A minibinder and its variants against a bacterial M67 family metallopeptidase

We began with a helical minibinder of 80 residues, modelled against an M67 family metallopeptidase from bacteria. Its third helix lay at the centre of the interface, flanked by contacts from the second and fourth. All structures and binding outcomes here were estimated by computation, and none was measured.

The target sequence: MLRIARSAQVQMLHHAIVGLPNEACGLLGGRFGDARVEAFVPCRNADDSAKTYSIGPDGFAAAERVFDPLGLDVVGVMHTHTHTDPYPSATDVAAADNPFLIGWQYVIVSLRDSEPMLRSWLLDGGTIVEVPVEIIAD

The starting binder: DRRRFLREFYRRFAPGPIDEEEIERFVEEADEGFPDVPDDAEGTAAGLRRLIRFLALLGFSIPLVEGAQKLLDEAERAQQ

On helix 3, binder L57 sat against target L27, F60 and W104, while binder F54 and L58 covered the area around target P57. Binder R50 and R53 paired with acidic residues nearby, and helix 4 leaned on target F100. This was our first working design, meaning the best so far, from which each candidate was made and against which it was judged.

The first candidate changed E to W at position 32, R to Y at 50 and E to W at 66. Binder E32 had touched target P57 and D58, R50 had formed salt bridges with target E64 and D68, and E66 had met target F100. The predicted effect was strongly negative, and the binder could not be placed reliably. Lost charge pairing and added bulk were both plausible causes.

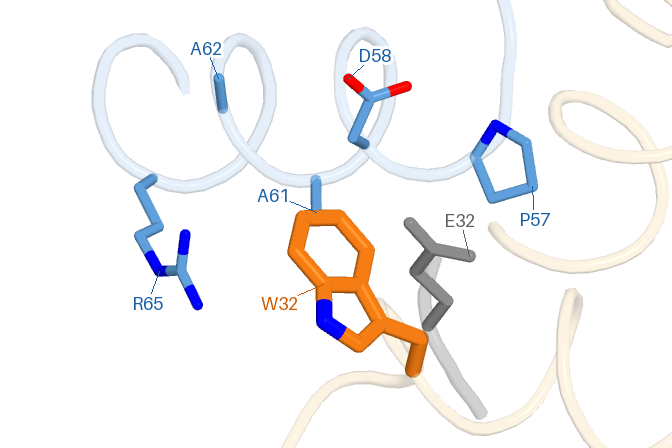
E to W at position 32, laid onto the earlier pose near target P57 and D58, with the old side chain gray, the new one orange and target residues blue. In every panel, a dashed line is a polar contact in that particular model; the text counts only contacts that most of the models share.

Next came E to S at position 32, D to K at 36 and A to V at 56. Binder E32 had lain by target P57 and D58, the loop residue D36 had paired with target R65, and A56 had touched target L101. This candidate underperformed badly in silico, with no dependable pose. Lysine may have repelled target R65, though its part could not be separated from the others.

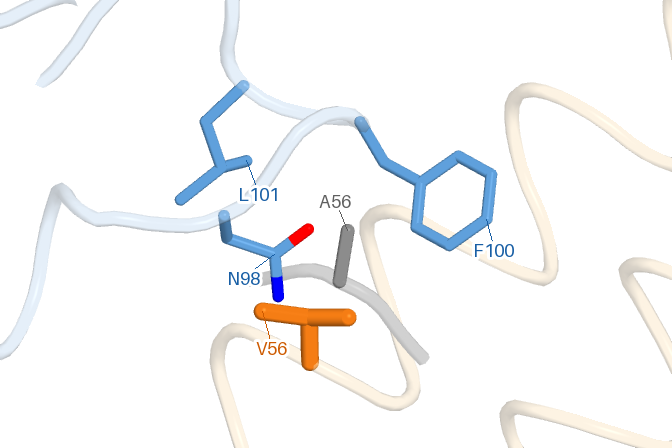
A to V at position 56, with target N98, F100 and L101.

The third candidate combined R to K at position 53 with I to E at 62. Binder R53 had rested on target F60 and paired with target E64, while I62, on helix 4, had touched target N98. The predicted effect was large and negative, leaving the binding mode uncertain. Lysine kept the charge but perhaps lacked arginine's reach, and glutamate may have been costly to shield from water.

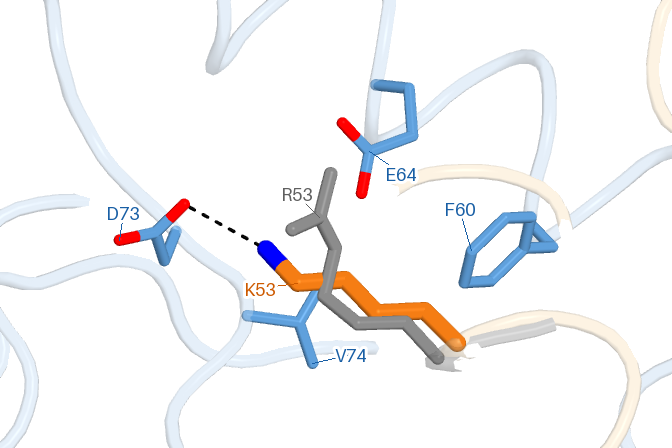
R to K at position 53, with target F60, E64, D73 and V74.

The fourth carried F to Q at position 34, A to F at 56 and L to K at 57. Binder F34 had reached from a loop to target F60, A56 had met target L101, and L57 had nestled among target L27, F60 and W104. In silico it underperformed severely, and no clear complex emerged. Putting a charge into that hydrophobic cluster was one likely cost.

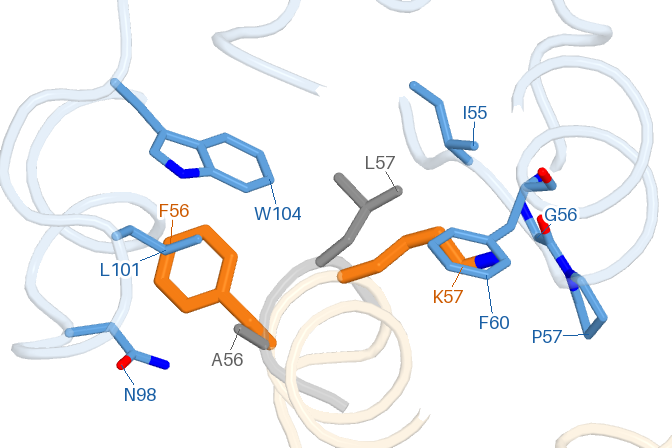
L to K at position 57 and A to F at 56, overlaid on the earlier pose with target F60, L101 and W104.

The fifth changed E to Q at position 29, where helix 2 touched target P57, and R to M at 50, the partner of target E64 and D68. Its predicted effect was sharply negative, without a trustworthy pose. Methionine is long and flexible but cannot form salt bridges, which may have contributed.

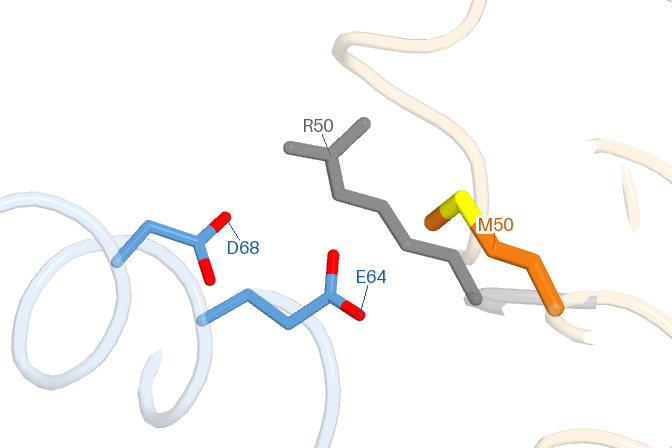
R to M at position 50, with target E64 and D68.

The sixth paired E to D at position 29 with E to R at 66. These glutamates had rested on target P57 and F100, respectively. The pair underperformed by a wide margin in silico. No reliable contacts were available to say whether the shortening or the charge reversal mattered more.

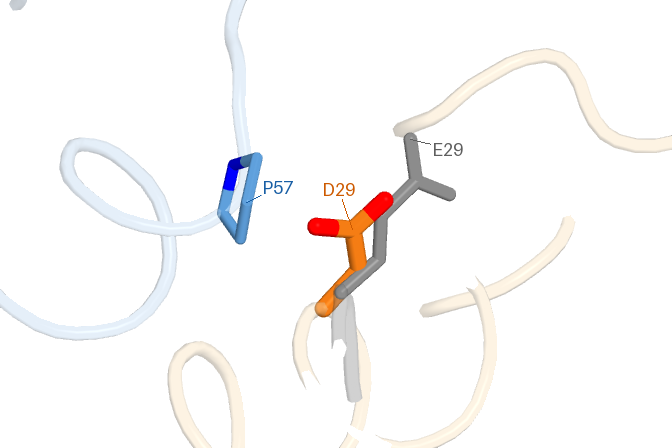
E to D at position 29, beside target P57.

The seventh made a single mutation, R to F at position 50, replacing the arginine that bridged to target E64 and D68. The predicted effect was strongly negative, and the binder had no settled placement. Here the loss belonged to one position. An aromatic ring probably could not stand in for a positive charge facing two carboxylates.

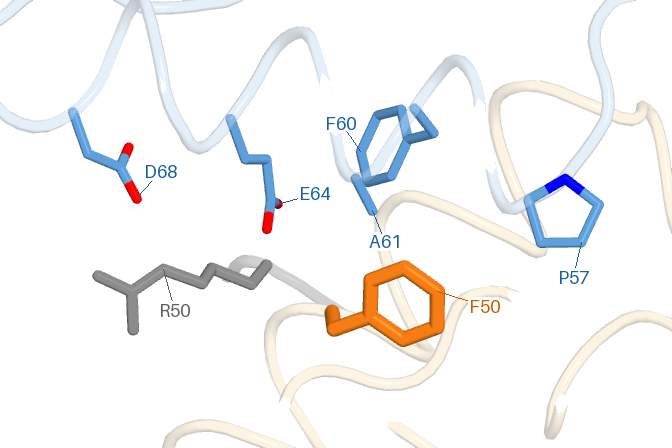
R to F at position 50, with target F60, E64 and D68.

The eighth changed L to V at position 57, where leucine had contacted target L27, F60 and W104. It far outperformed the working design in silico and took its place. Valine kept those contacts and added target I55. Binder R53 also gained target V74, while binder A56 drew away from target L101. The shorter hydrophobic side chain probably let helix 3 seat more comfortably.

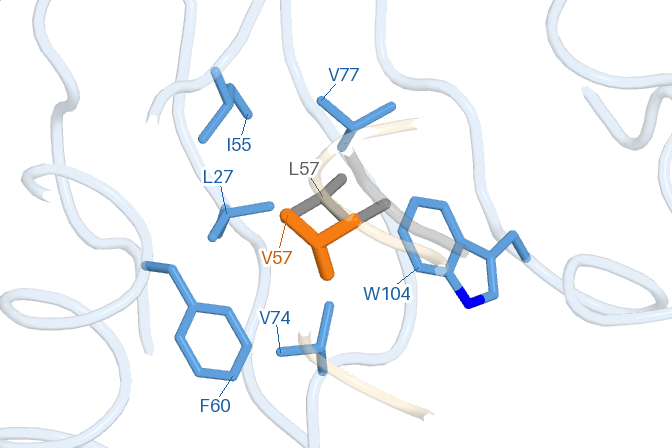
L to V at position 57, with target L27, I55, F60 and W104.

With V57 carried forward, the ninth candidate changed G to A at position 33, R to E at 49 and R to K at 53. Binder G33 had only grazed target P57, F60 and A61, and R49 had no consistent partner. Binder R53 had lain against target F60 and V74 and paired with target E64 and D73. The predicted effect was heavily negative, with the pose unresolved. A second loss involving lysine at 53 hinted that charge alone was insufficient there, although neither candidate isolated it.

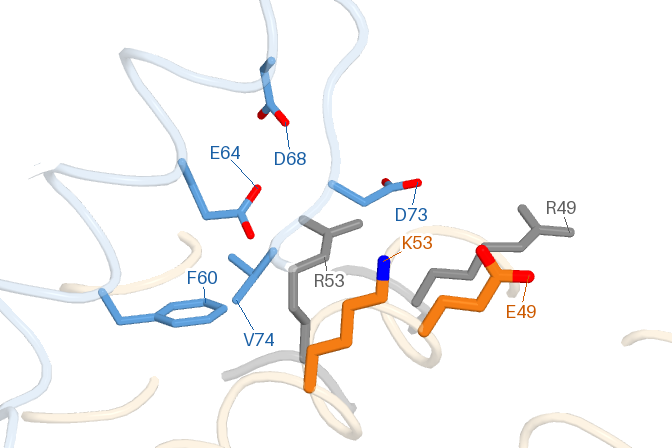
R to K at position 53 and R to E at 49, with target F60, E64, D68 and D73.

The tenth brought together E to Q at position 29, P to E at 35 and V to A at 65. Binder E29 had touched target P57, the loop residue P35 had brushed target A61 and R65, and V65 had met target F100. It underperformed greatly in silico and gave no credible arrangement. Losing proline might have loosened the loop, but the cause remained open.

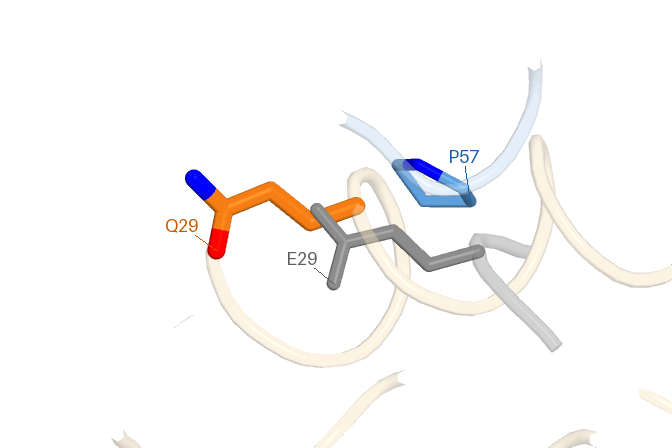
E to Q at position 29, beside target P57.

In the eleventh, E to D at position 29 accompanied R to F at 53. The glutamate had touched target P57, and the arginine had engaged target F60, V74, E64 and D73. A large negative effect was predicted, with no well-defined pose. Phenylalanine could offer packing but no salt bridges, so it may have done only half of arginine's job.

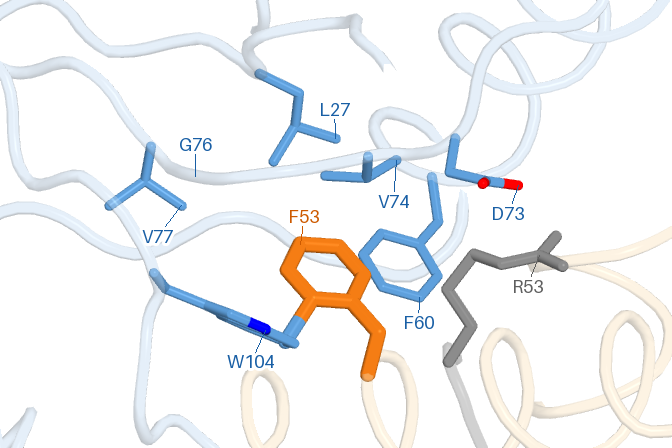
R to F at position 53, with target F60, D73, V74 and W104.

The twelfth changed E to Y at position 32 and G to Y at 33. The glutamate had sat against target P57 and D58, and the glycine had skimmed target P57, F60 and A61. This version underperformed severely in silico and could not be positioned with confidence. Two large rings may have crowded this end of helix 2.

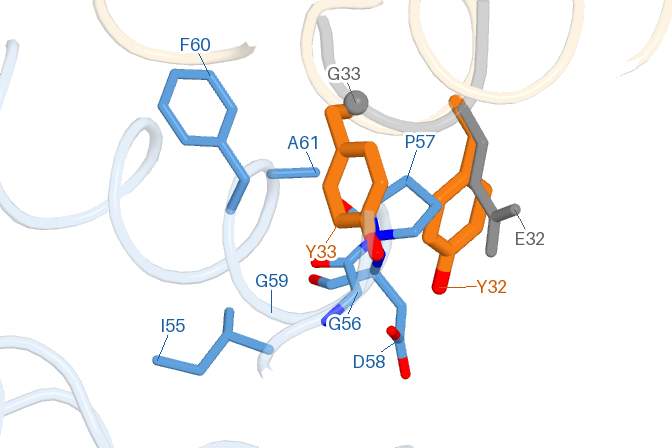
E to Y at position 32 and G to Y at 33, superimposed on the earlier pose with target P57, D58, F60 and A61.

The thirteenth changed I to V at position 23, F to Y at 60 and V to A at 65. Neither I23 nor the binder's own F60 had a lasting target contact, whereas V65 had touched target F100. The predicted effect was positive, and all three mutations entered the working design. Binder V23 and Y60 stayed out of steady contact, A65 still met target F100, and binder I52 now reached it too. Alanine may have made room for that ring, but it could not take sole credit, and it had also appeared in the unsuccessful tenth candidate.

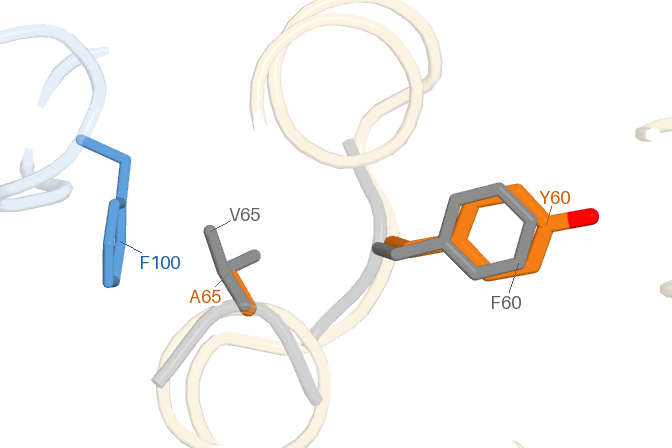
V to A at position 65 and F to Y at binder position 60, with target F100.

The fourteenth combined E to K at position 32 with L to A at 58. Binder E32 had touched target P57 and the similarly charged D58, while binder L58 had covered target G56, P57 and F60. In silico it underperformed by a long way, yielding no reliable complex. Trimming the leucine may have removed central packing, though the charge reversal could also have contributed.

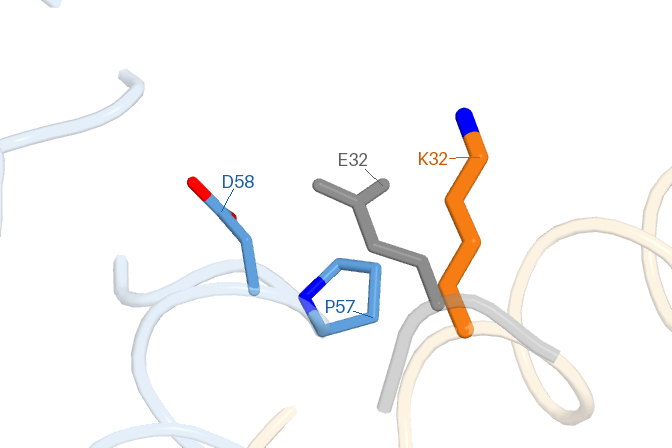
E to K at position 32, with target P57 and D58.

The fifteenth changed E to V at position 42, a loop site without a regular target partner, and I to L at 62, which had touched target N98 and P99. It outperformed the working design in silico, so both mutations were kept. Binder L62 now lay on target P99 and F100, V42 still had no regular partner, and binder P35 lost contact with target A61. Leucine's different branching plausibly suited the nonpolar proline and phenylalanine, although an indirect contribution from V42 remained possible.

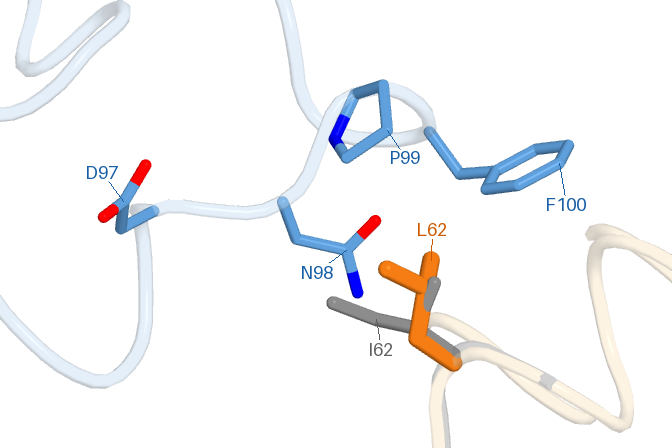
I to L at position 62, with target N98, P99 and F100.

The sixteenth carried R to L at position 50, L to I at 62 and A to W at 65. Binder R50 had touched target F60 and bridged to target E64 and D68, L62 had met target P99 and F100, and A65 had also met that F100. The predicted effect was very negative, with no convincing pose. Lost salt bridges, the return to isoleucine and crowding by tryptophan could each have played a part.

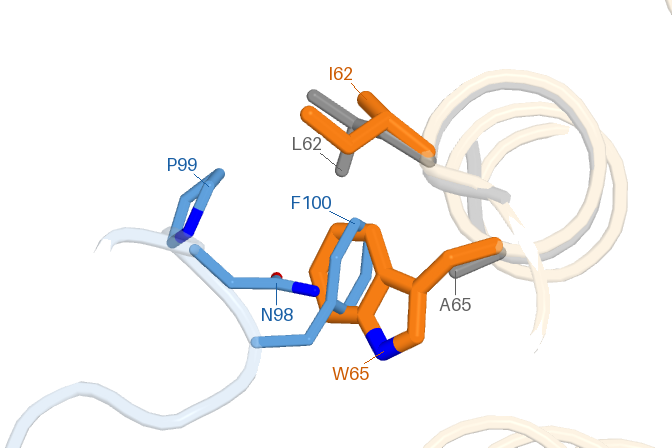
L to I at position 62 and A to W at 65, laid onto the earlier pose with target N98, P99 and F100.

The seventeenth changed only A to M at position 56, where alanine had lightly brushed target L101. It underperformed drastically in silico, and its placement was uncertain. Methionine probably needed more room than the site offered, a reading consistent with the earlier candidates carrying valine or phenylalanine there.

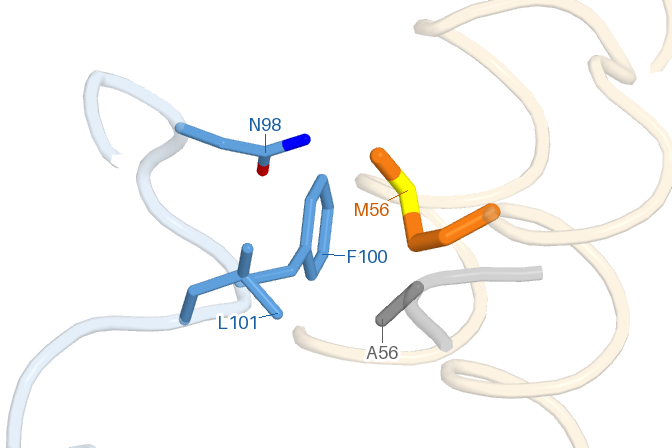
A to M at position 56, with target N98, F100 and L101.

The eighteenth changed only E to K at position 32, where glutamate had touched target P57 and sat close to the negative charge of target D58. The predicted effect was negative. Lysine kept the contact with target P57 but lost D58, while binder F34 and P35 regained target F60 and A61, respectively. Reversing the charge thus produced no salt bridge, and the contacts did not clearly explain the decline. It was milder than in the fourteenth candidate, suggesting that alanine at 58 had added to that loss, although the backgrounds differed.

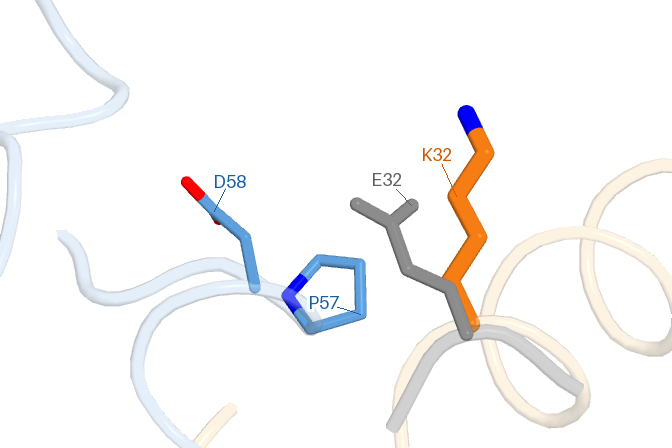
E to K at position 32, beside target P57 and D58.

The best design overall was the fifteenth candidate, which far outperformed the start in silico and had a confidently predicted interface. It carried I to V at position 23, E to V at 42, L to V at 57, F to Y at 60, I to L at 62 and V to A at 65.

Its sequence: DRRRFLREFYRRFAPGPIDEEEVERFVEEADEGFPDVPDDAVGTAAGLRRLIRFLAVLGYSLPLAEGAQKLLDEAERAQQ

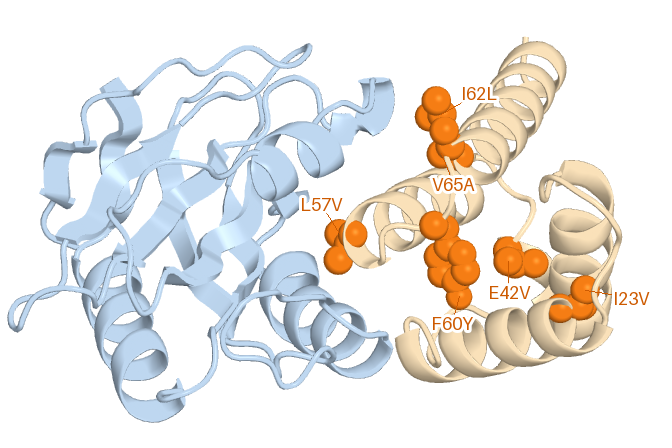
The whole final complex, with the target pale blue, the binder pale orange and the side chains that differ from the start as orange spheres.

So what did this target want from a binder? The predictions favored a hydrophobic centre on helix 3, with a compact valine at 57 against target L27, I55, F60 and W104, and binder F54 and L58 over target P57 and F60. Beside it they favored arginines at 50 and 53, facing target E64, D68 and D73, with the more direct evidence at 50. Around target F100, the preferred combination was nonpolar I52 and L62 with a small A65, supported by binder E66 and Q69. On helix 2, glutamates at 29 and 32 stayed against target P57, and no candidate replacing either did better.

The predictions argued most clearly against removing the positive charge at binder position 50, adding bulk at 56 and reversing the charge at 32. More tentatively, because those mutations came in groups, they also disfavored replacing the arginine at 53, burying a charge at 57, trimming the leucine at 58 and placing large rings at 33 or 65.